Editing a nanobody against a DUF86 domain-containing protein

This site on a DUF86 domain-containing protein from Pseudomonadota posed a mixed chemical problem. Its helices carried hydrophobic side chains alongside arginines and acids, so a nanobody had to cover greasy surface without stranding charged groups away from water or a partner. All structures and binding outcomes here were computed rather than measured.

Target sequence: MARNDQERITDILAAISDIRSDTDGLIFEAFAANPTRVRSVLFSIGIIGEAAKGLGPDFKAAHPEIPWRAMAGIRDRIVHEYFRLNVRRIWEVVTDDLDSLESVLRAAIR

Starting nanobody: ELQLVESGGGLVQAGGSLTVSCAASGFTSGIYVMGWSRQAPGKERELVAAIYSDGITYYADTVKGRFTISRDNAKNTLYLQMNSLKPEDTAMYYCAADTDVDISLLKPRFDYWGQGTQVTVSG

This is the structural model for those sequences.
């Protein structure tokens, strides 16, 4: 695995860890009522999108189940579509997407 | 309320082509992502293709290179051009849409669904 891919994967895993730290012990209602945590999680999701842009084409081709092109656009969508963002959708990333992505990436760096 | 109506399904021979359409009506200006999912008898629903408001597309590996998703914003219509059809493509094809900005790390989530149009590939 290329050194650049390892660095990008490490960046993504760190962002996942940050999201989990920011949401530890929360239910949705508590998360939604805390705009500092909401913004922090949203920023980390953006980091994941930017780091994914840097992954090599061979790595992306080995994991076709992950929508790399759509993921790469996440930060631009956050910055330009801010007023349309739904806090429930941010929470759904926290609850539904992190485990599968982390599992794929940790397997790749072993 | 956003409504989605599919059309264009039918019977087609293996190796043939077919285009299915989805007309969106109601609150269409807020649509962020549209897509096609399919369900064959005895199988789970599978996301086939999606198109985001910025033009980025997604295709399942099983259809990549054979299917093309497109969207006509003036007509509020979603298309799926299906070429080189195989019997395995036989399924009910559902149009789907979401009006929230998609920040999903994995597949998009859909809030709105059509009733489906049947595509049957014989031979």
């Amino acid at each position: 695995m290329a050194r650049n891919d390892q660095e990008r994967i490490t960046d993504i895993l760190a962002a996942i860890s940050d999201i989990r730290s920011d949401t530890d012990g929360l239910i949705f209602e508590a998360f939604a009522a805390n705009p500092t945590r909401v913004r922090s999680v949203l920023f980390s999701i953006g980091i994941i999108g930017e780091a994914a842009k840097g992954l090599g084409p061979d790595f992306k081709a080995a994991h076709p189940e992950i929508p790399w092109r759509a993921m790469a656009g996440i930060r631009d969508r956050i910055v330009h579509e801010y007023f349309r963002l739904n806090v429930r959708r941010i929470w759904e990333v926290v609850t539904d997407d992190l485990d599968s992505l982390e599992s794929v990436l940790r397997a790749a760096i072993r | 309320e956003l409504q989605l109506v599919e059309s264009g399904g039918g019977l087609v021979q293996a190796g043939g082509s077919l285009t299915v359409s989805c007309a969106a009506s109601g609150f269409t200006s807020g649509i962020y992502v549209m897509g096609w999912s399919r369900q064959a008898p005895g199988k789970e629903r599978e996301l086939v293709a999606a198109i985001y408001s910025d033009g980025i597309t997604y295709y399942a590996d099983t259809v990549k290179g054979r299917f093309t998703i497109s969207r006509d914003n003036a007509k509020n219509t979603l298309y799926l051009q299906m070429n080189s059809l195989k019997p395995e493509d036989t399924a009910m094809y559902y149009c789907a849409a979401d009006t929230d900005v998609d920040i999903s790390l994995l597949k998009p989530r859909f809030d709105y669904w059509g009733q489906g149009t049947q595509v049957t590939v014989s031979g």

Numbering ran sequentially along each chain, not by an antibody scheme. Each variant was built on, and compared with, the best design so far, called the incumbent.

The first variant combined Asp100Leu, Ile103Trp and Leu105Ile in CDR3. Asp100 had bonded to target Asn86 and Arg89, while Ile103 and Leu105 lay against hydrophobic target residues including Met71, Ile74 and Val93. With these edits made, the incumbent was predicted to be by far the better binder. No reliable pose emerged, so lost charge pairing and poor steric fit were only possible explanations.

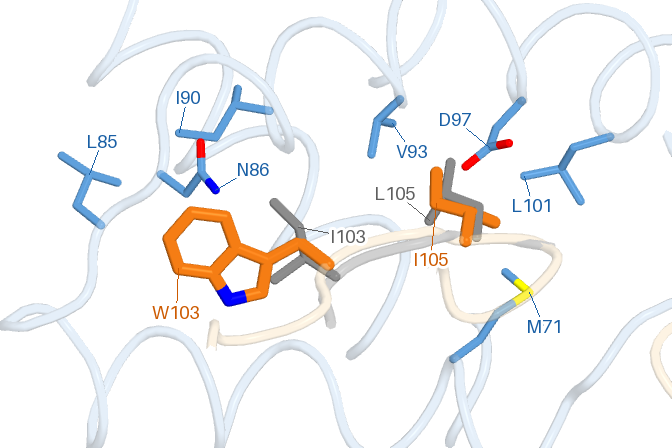
Binder edits Leu105Ile and Ile103Trp, old side chains gray and new ones orange, with target residues including Met71, Ile90 and Val93 in blue. Dashes in these pictures mark polar contacts in a single prediction; the text counts only contacts that most of the models share.

Next came Thr99Tyr and Arg109Lys in CDR3. Thr99 had a backbone hydrogen bond to target Arg84, and Arg109 paired with target Glu92, Asp96 and Asp97. Against the incumbent, predicted binding came out about equal, and the edits were not kept. Tyr99 preserved the backbone bond. Lys109 touched target Arg89 but paired only with Asp96, and binder Asp100 lost its bridge to Arg89. The contacts did not explain why these losses cost so little.

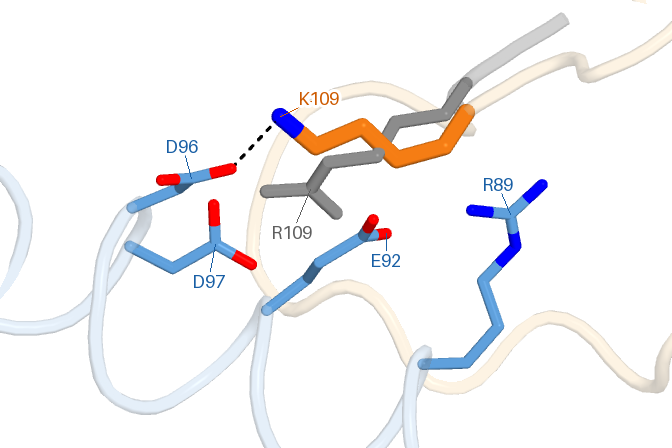
Binder edit Arg109Lys with target Arg89, Glu92, Asp96 and Asp97.

Asp102Ile and Ile103Tyr were then combined with Arg109Lys. Asp102 had a backbone hydrogen bond to target Arg77, Ile103 sat among the target's isoleucines, and Arg109 faced its acids. The change decreased predicted affinity. Ile102 took over hydrophobic surface around target Ile78 and Ile90, Tyr103 moved to target Ala70 and Arg77, and Lys109 paired only with target Asp96. The loop apparently rearranged, perhaps because tyrosine fitted poorly where isoleucine had been.

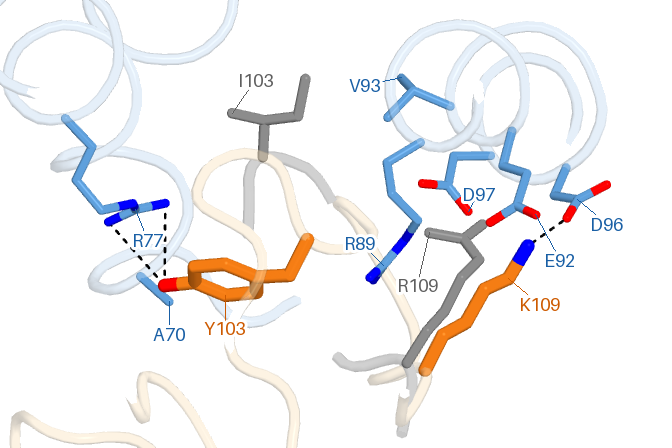
Binder edits Ile103Tyr and Arg109Lys with target Ala70, Arg77, Glu92 and Asp96.

Another variant spread Gly30Asp, Ile56Thr and Ile103Phe across the three CDRs. Gly30 had a backbone bond to target Arg84, Ile56 rested on target Arg69, and Ile103 occupied the hydrophobic patch. Compared with the incumbent, this produced looser modelled binding. Asp30 and Thr56 kept the old contacts, but Phe103 exchanged target Ile45, Ile74 and Val93 for Leu42 and Leu85. A flat ring may have suited that surface less than a branched chain, though its effect was not isolated.

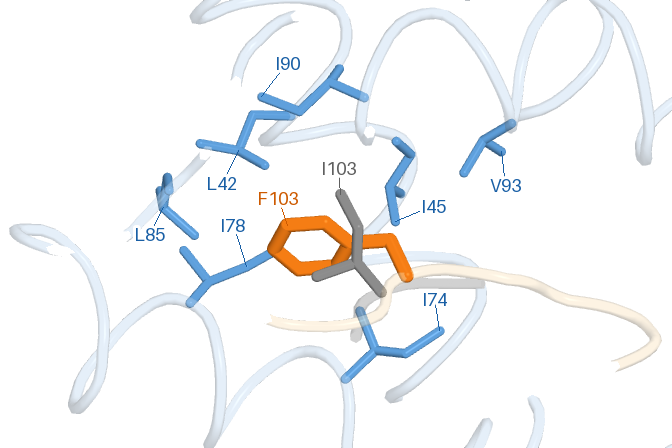
Binder edit Ile103Phe with target Leu42, Ile45, Ile74, Ile78, Leu85 and Ile90.

Tyr32Phe in CDR1 came with Ser53Arg in CDR2. Tyr32 had leaned on target Arg77 and hydrogen bonded to it, whereas Ser53 had no lasting partner. With these edits in place, the incumbent was predicted to be outperformed, and the variant replaced it. Phe32 still lay against Arg77, and Arg53 formed a salt bridge with target Glu81 despite the nearby positive charge of target Arg84. The new pair plausibly outweighed the lost hydrogen bond, although either edit could have contributed.

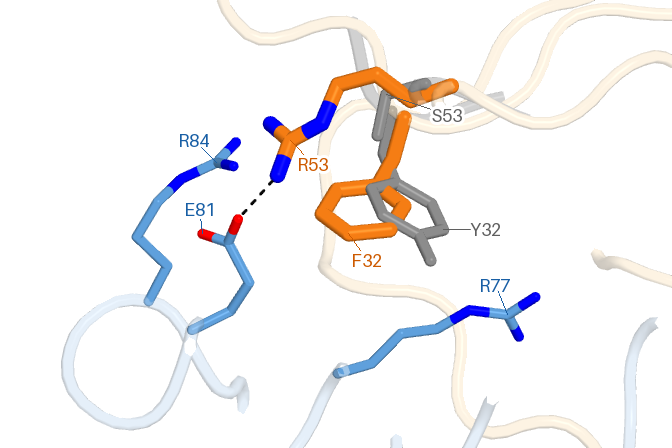
Binder edits Tyr32Phe and Ser53Arg with target Arg77, Glu81 and Arg84.

On that background, Ile56Trp changed a CDR2 residue now touching target Arg69 and Ala70. Against the incumbent, predicted binding was worse. Trp56 kept those neighbours and reached target Pro67, but binder framework residue Asp61 left target Pro64. The bulky indole may have nudged this edge of the interface apart.

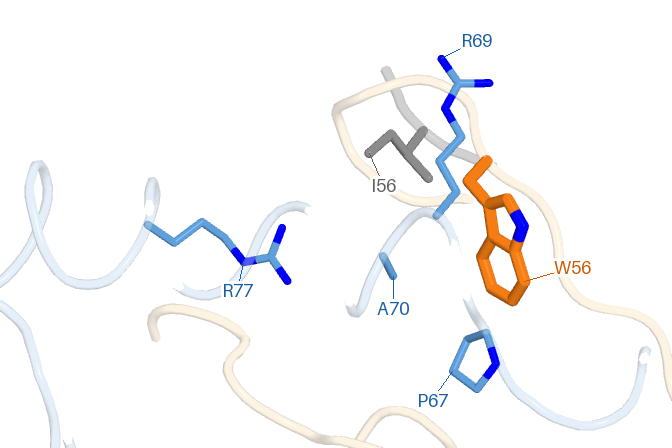
Binder edit Ile56Trp with target Pro67, Arg69 and Ala70.

Ile56Glu replaced the same isoleucine beside target Arg69 and Ala70. The change lowered computed affinity. Glu56 touched Arg69 without forming a salt bridge and lost Ala70. A carboxylate is costly to strip of water, and simply lying near an arginine probably did not repay that cost.

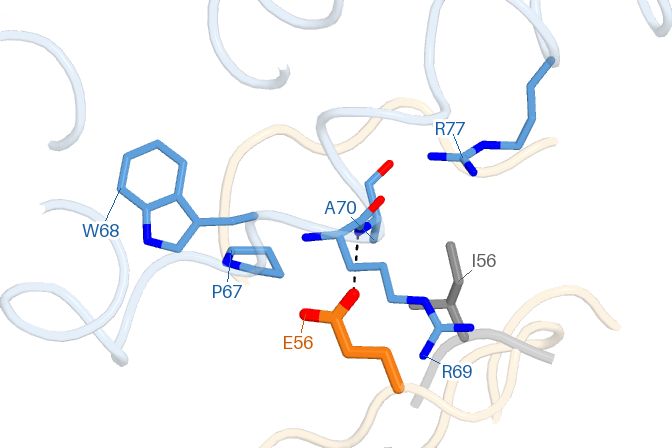
Binder edit Ile56Glu with target Pro67, Trp68, Arg69 and Ala70.

Back in CDR3, Asp102Tyr, Ile103Val and Leu105Lys came together. Asp102 by now had a salt bridge with target Arg77, Ile103 touched the target's isoleucines, and Leu105 nestled among target Ile48, Met71, Val93 and Leu101. Relative to the incumbent, these edits produced far looser predicted binding. The variant could not be placed with confidence. Putting lysine's charge into hydrophobic surroundings was a likely but unproven cause.

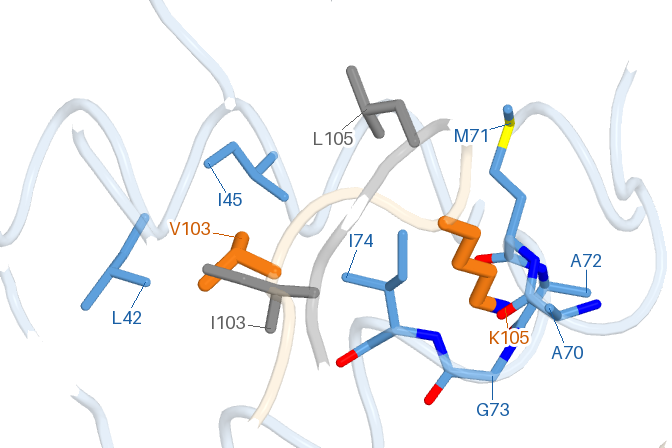
Binder edits Leu105Lys and Ile103Val, laid onto the earlier design's pose, with target Ile45, Ala70, Met71 and Ile74.

Tyr58Ile in CDR2 was joined by Arg109Asp and Asp111Gln in CDR3. Tyr58 had rested on target Pro67, Arg109 paired with the target's acidic cluster, and Asp111 with target Arg89. With these substitutions, the incumbent was expected to remain the better binder. Ile58 touched target Pro67 and Ala70, Gln111 only grazed Arg89, and Asp109 paired with Arg89 while lying near target Glu92. Reversing a charge beside those acids probably traded attraction for repulsion.

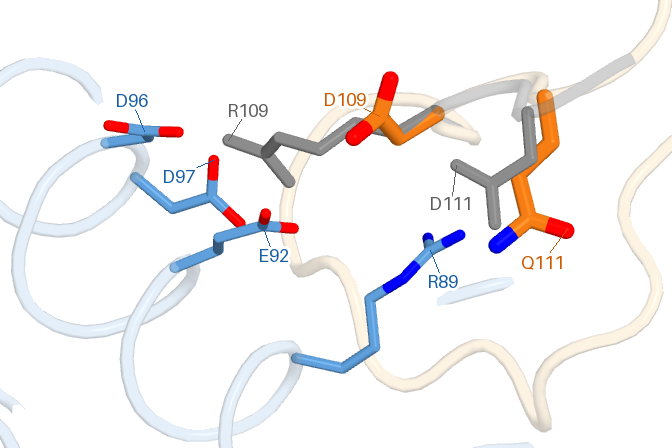
Binder edits Arg109Asp and Asp111Gln with target Arg89, Glu92, Asp96 and Asp97.

Gly30Ser and Phe32Tyr in CDR1 were tried with Ser104Gly in CDR3. Phe32 had lain on target Arg77, while Gly30 brushed target Arg84 and Ser104 skimmed target Ile74, Val93 and Asp97. Set against the incumbent, modelled binding was weaker. Tyr32 hydrogen bonded to target Glu81, and the other positions stayed marginal. The contacts offered no clear cause, though glycine might have made CDR3 floppier.

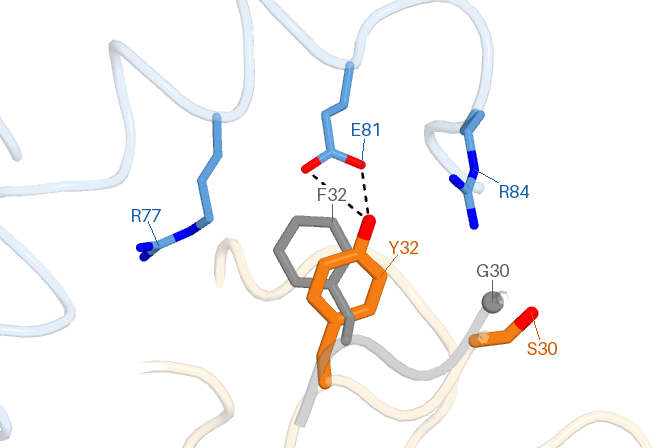
Binder edits Phe32Tyr and Gly30Ser with target Arg77, Glu81 and Arg84.

Lys107Gly removed a CDR3 side chain at a position that scarcely met target Pro67. The change left predicted affinity about the same, and the incumbent stayed. Gly107 made equally slight contact, suggesting that the lysine had contributed little.

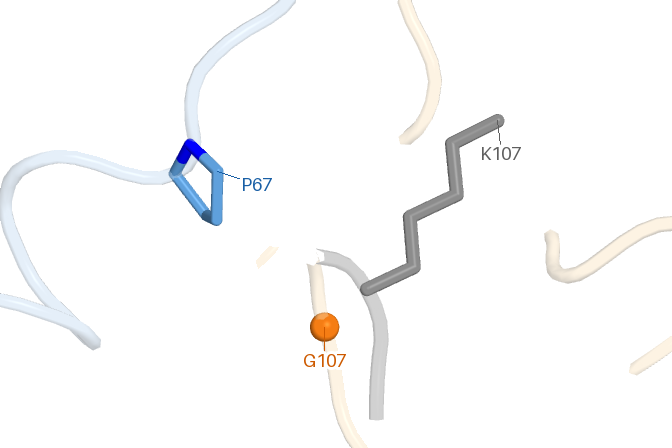
Binder edit Lys107Gly with target Pro67.

Arg53Ser and Asp54Asn neutralised neighbouring CDR2 residues. Arg53 had paired with target Glu81, and Asp54 lightly touched target Arg77. Compared with the incumbent, the pair produced much looser computed binding. Neither new residue held a steady contact. This supported a role for Arg53, but losing the negative charge near Arg77 could also have mattered.

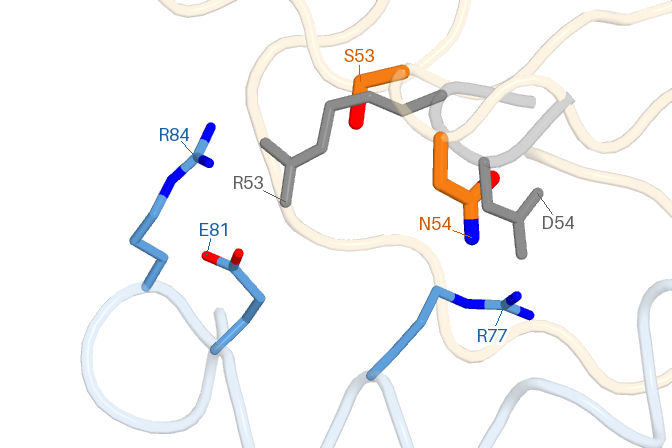
Binder edits Arg53Ser and Asp54Asn with target Arg77, Glu81 and Arg84.

Phe32Tyr, Tyr58Phe and Asp102Pro altered one residue in each CDR. Phe32 and Asp102 had both engaged target Arg77, and Tyr58 lay on target Pro67. With these edits made, the incumbent was predicted to be far outperformed, and all three were carried forward. Tyr32 hydrogen bonded to target Glu81, and Phe58 added contact with target Glu65. Pro102 gave up the salt bridge but kept the backbone bond and pressed against Arg77, while binder Ile103 lost target Ile78 and Val93. Proline restricts backbone motion and may have held CDR3 in a suitable shape, but no variant separated its effect from the others.

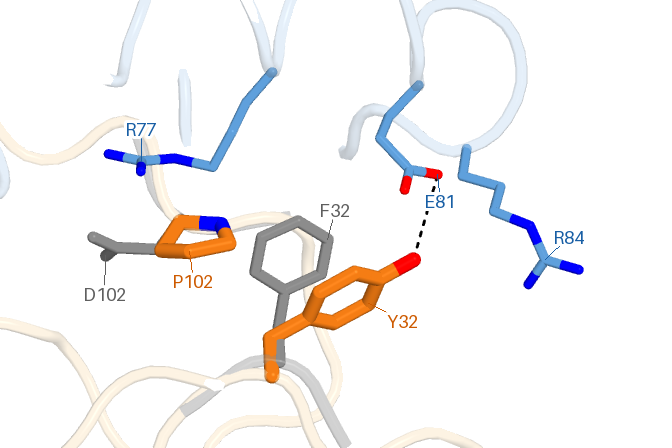
Binder edits Phe32Tyr and Asp102Pro with target Arg77, Glu81 and Arg84.

Asp98Ile then replaced a CDR3 acid that paired with target Arg89. Against the incumbent, predicted binding was better, and this variant took its place. Ile98 had no persistent target contact. However, binder Asp111 picked up Arg89 and binder Asp61 regained target Pro64, while binder Arg109 lost its bridge to target Asp96. The acid at 98 was probably dispensable because others could serve Arg89, and isoleucine may have helped indirectly through loop shape.

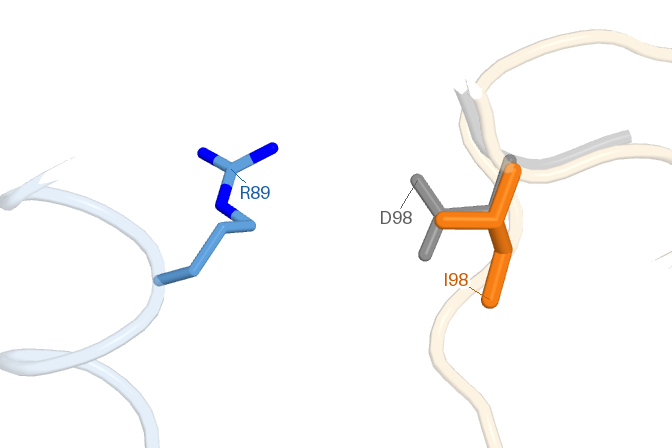
Binder edit Asp98Ile with target Arg89.

Leu105Tyr, Leu106Trp and Asp111Pro followed in CDR3. Leu105 had occupied the hydrophobic surface around target Met71, Leu106 leaned on target Asp97, and Asp111 paired with target Arg89. The change sharply decreased predicted affinity. No trustworthy pose was obtained, leaving crowding by the rings, the missing acid and backbone strain from proline all possible.

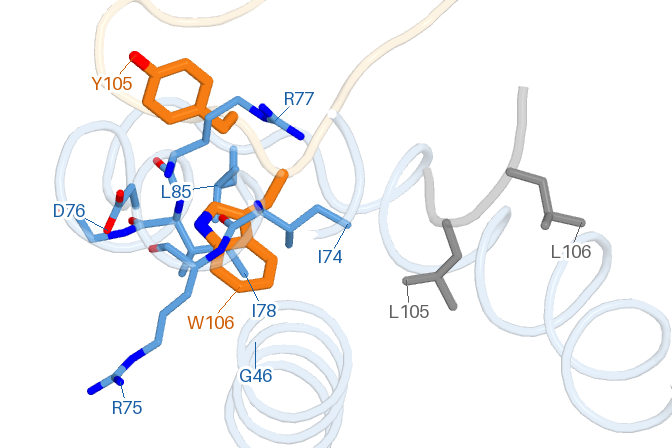
Binder edits Leu105Tyr and Leu106Trp, laid onto the earlier design's pose, with target Ile74, Arg77, Ile78 and Leu85.

Leu106Thr alone changed the leucine resting on target Asp97. Compared with the incumbent, it produced far looser modelled binding. Binder Thr106 and Ser104 both gained hydrogen bonds to Asp97, yet binder Tyr32 lost its bond to target Arg84, and binder Phe58 left target Glu65 and Pro67. The local polar gains may have shifted the nanobody at the expense of its other loops.

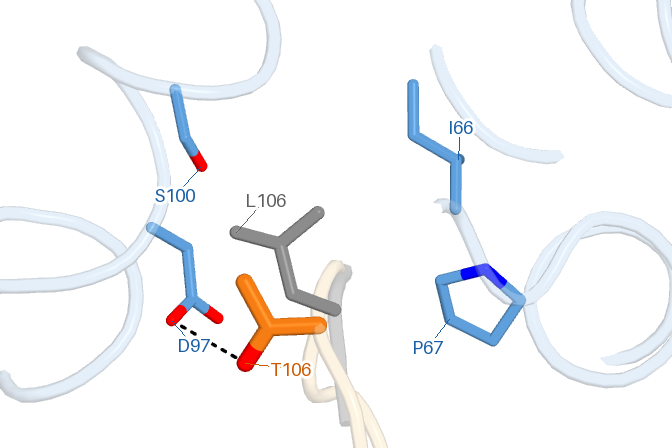
Binder edit Leu106Thr with target Ile66, Pro67, Asp97 and Ser100.

Asp100Thr changed the CDR3 residue that hydrogen bonded to target Asn86 and paired with target Arg89. With this edit, the incumbent was predicted to be much the better binder. Thr100 still touched both residues but made neither polar interaction, and binder Arg109 swapped its bridge to target Glu92 for one to Asp96. The carboxylate seemed important here. Since its salt bridge had vanished harmlessly in the second variant, the bond to Asn86 may have been the more telling loss.

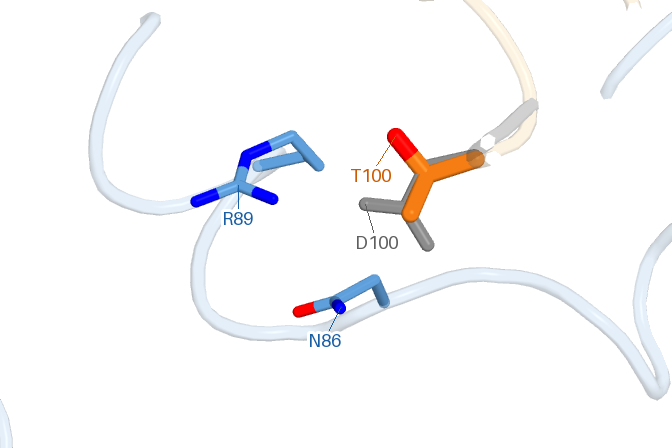
Binder edit Asp100Thr with target Asn86 and Arg89.

The best design overall was the incumbent established by Asp98Ile. It carried Ser53Arg, Tyr58Phe, Asp98Ile and Asp102Pro, with position 32 back at tyrosine. It had a confidently modelled interface and was predicted to bind far better than the starting nanobody.

Final sequence: ELQLVESGGGLVQAGGSLTVSCAASGFTSGIYVMGWSRQAPGKERELVAAIYRDGITFYADTVKGRFTISRDNAKNTLYLQMNSLKPEDTAMYYCAAITDVPISLLKPRFDYWGQGTQVTVSG

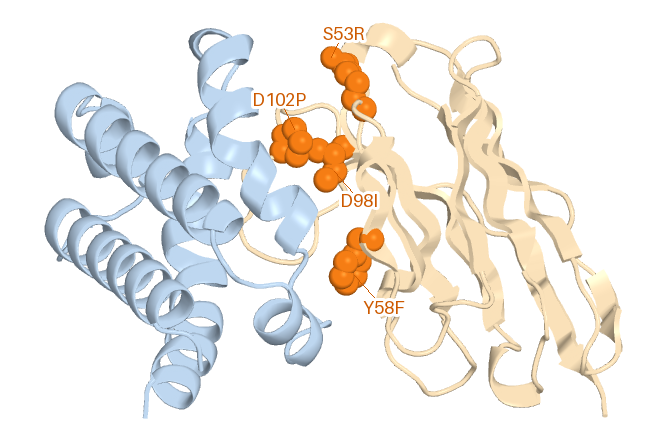
The whole final complex, with the target pale blue, the binder pale orange and side chains that differ from the start as orange spheres.

Taken together, the predictions favored a binder whose CDR3 carried most of the interface, with aliphatic side chains flanked by matched charges. Ile103 and Leu105 covered the target's hydrophobic surface, with Val101 and Leu106 alongside, although only Leu106 among these was tested alone. Asp100 served target Asn86 and Arg89, Asp111 also paired with Arg89, and a positive residue at 109 faced the target's acids. Isoleucine was preferred to aspartate at binder position 98, and to tryptophan or glutamate at 56. Binder Tyr32, Phe58 and Pro102 were favored as a group. Arg53 also arrived in a favored variant, though its bridge to target Glu81 was absent from the final model.

The predictions disfavored threonine at binder positions 100 and 106, as well as combinations that put aromatic rings at 103 or 105, lysine at 105 or an acid at 109, or that neutralised 53 and 54 together. They also argued against accepting a new local contact when it came with losses elsewhere along the interface.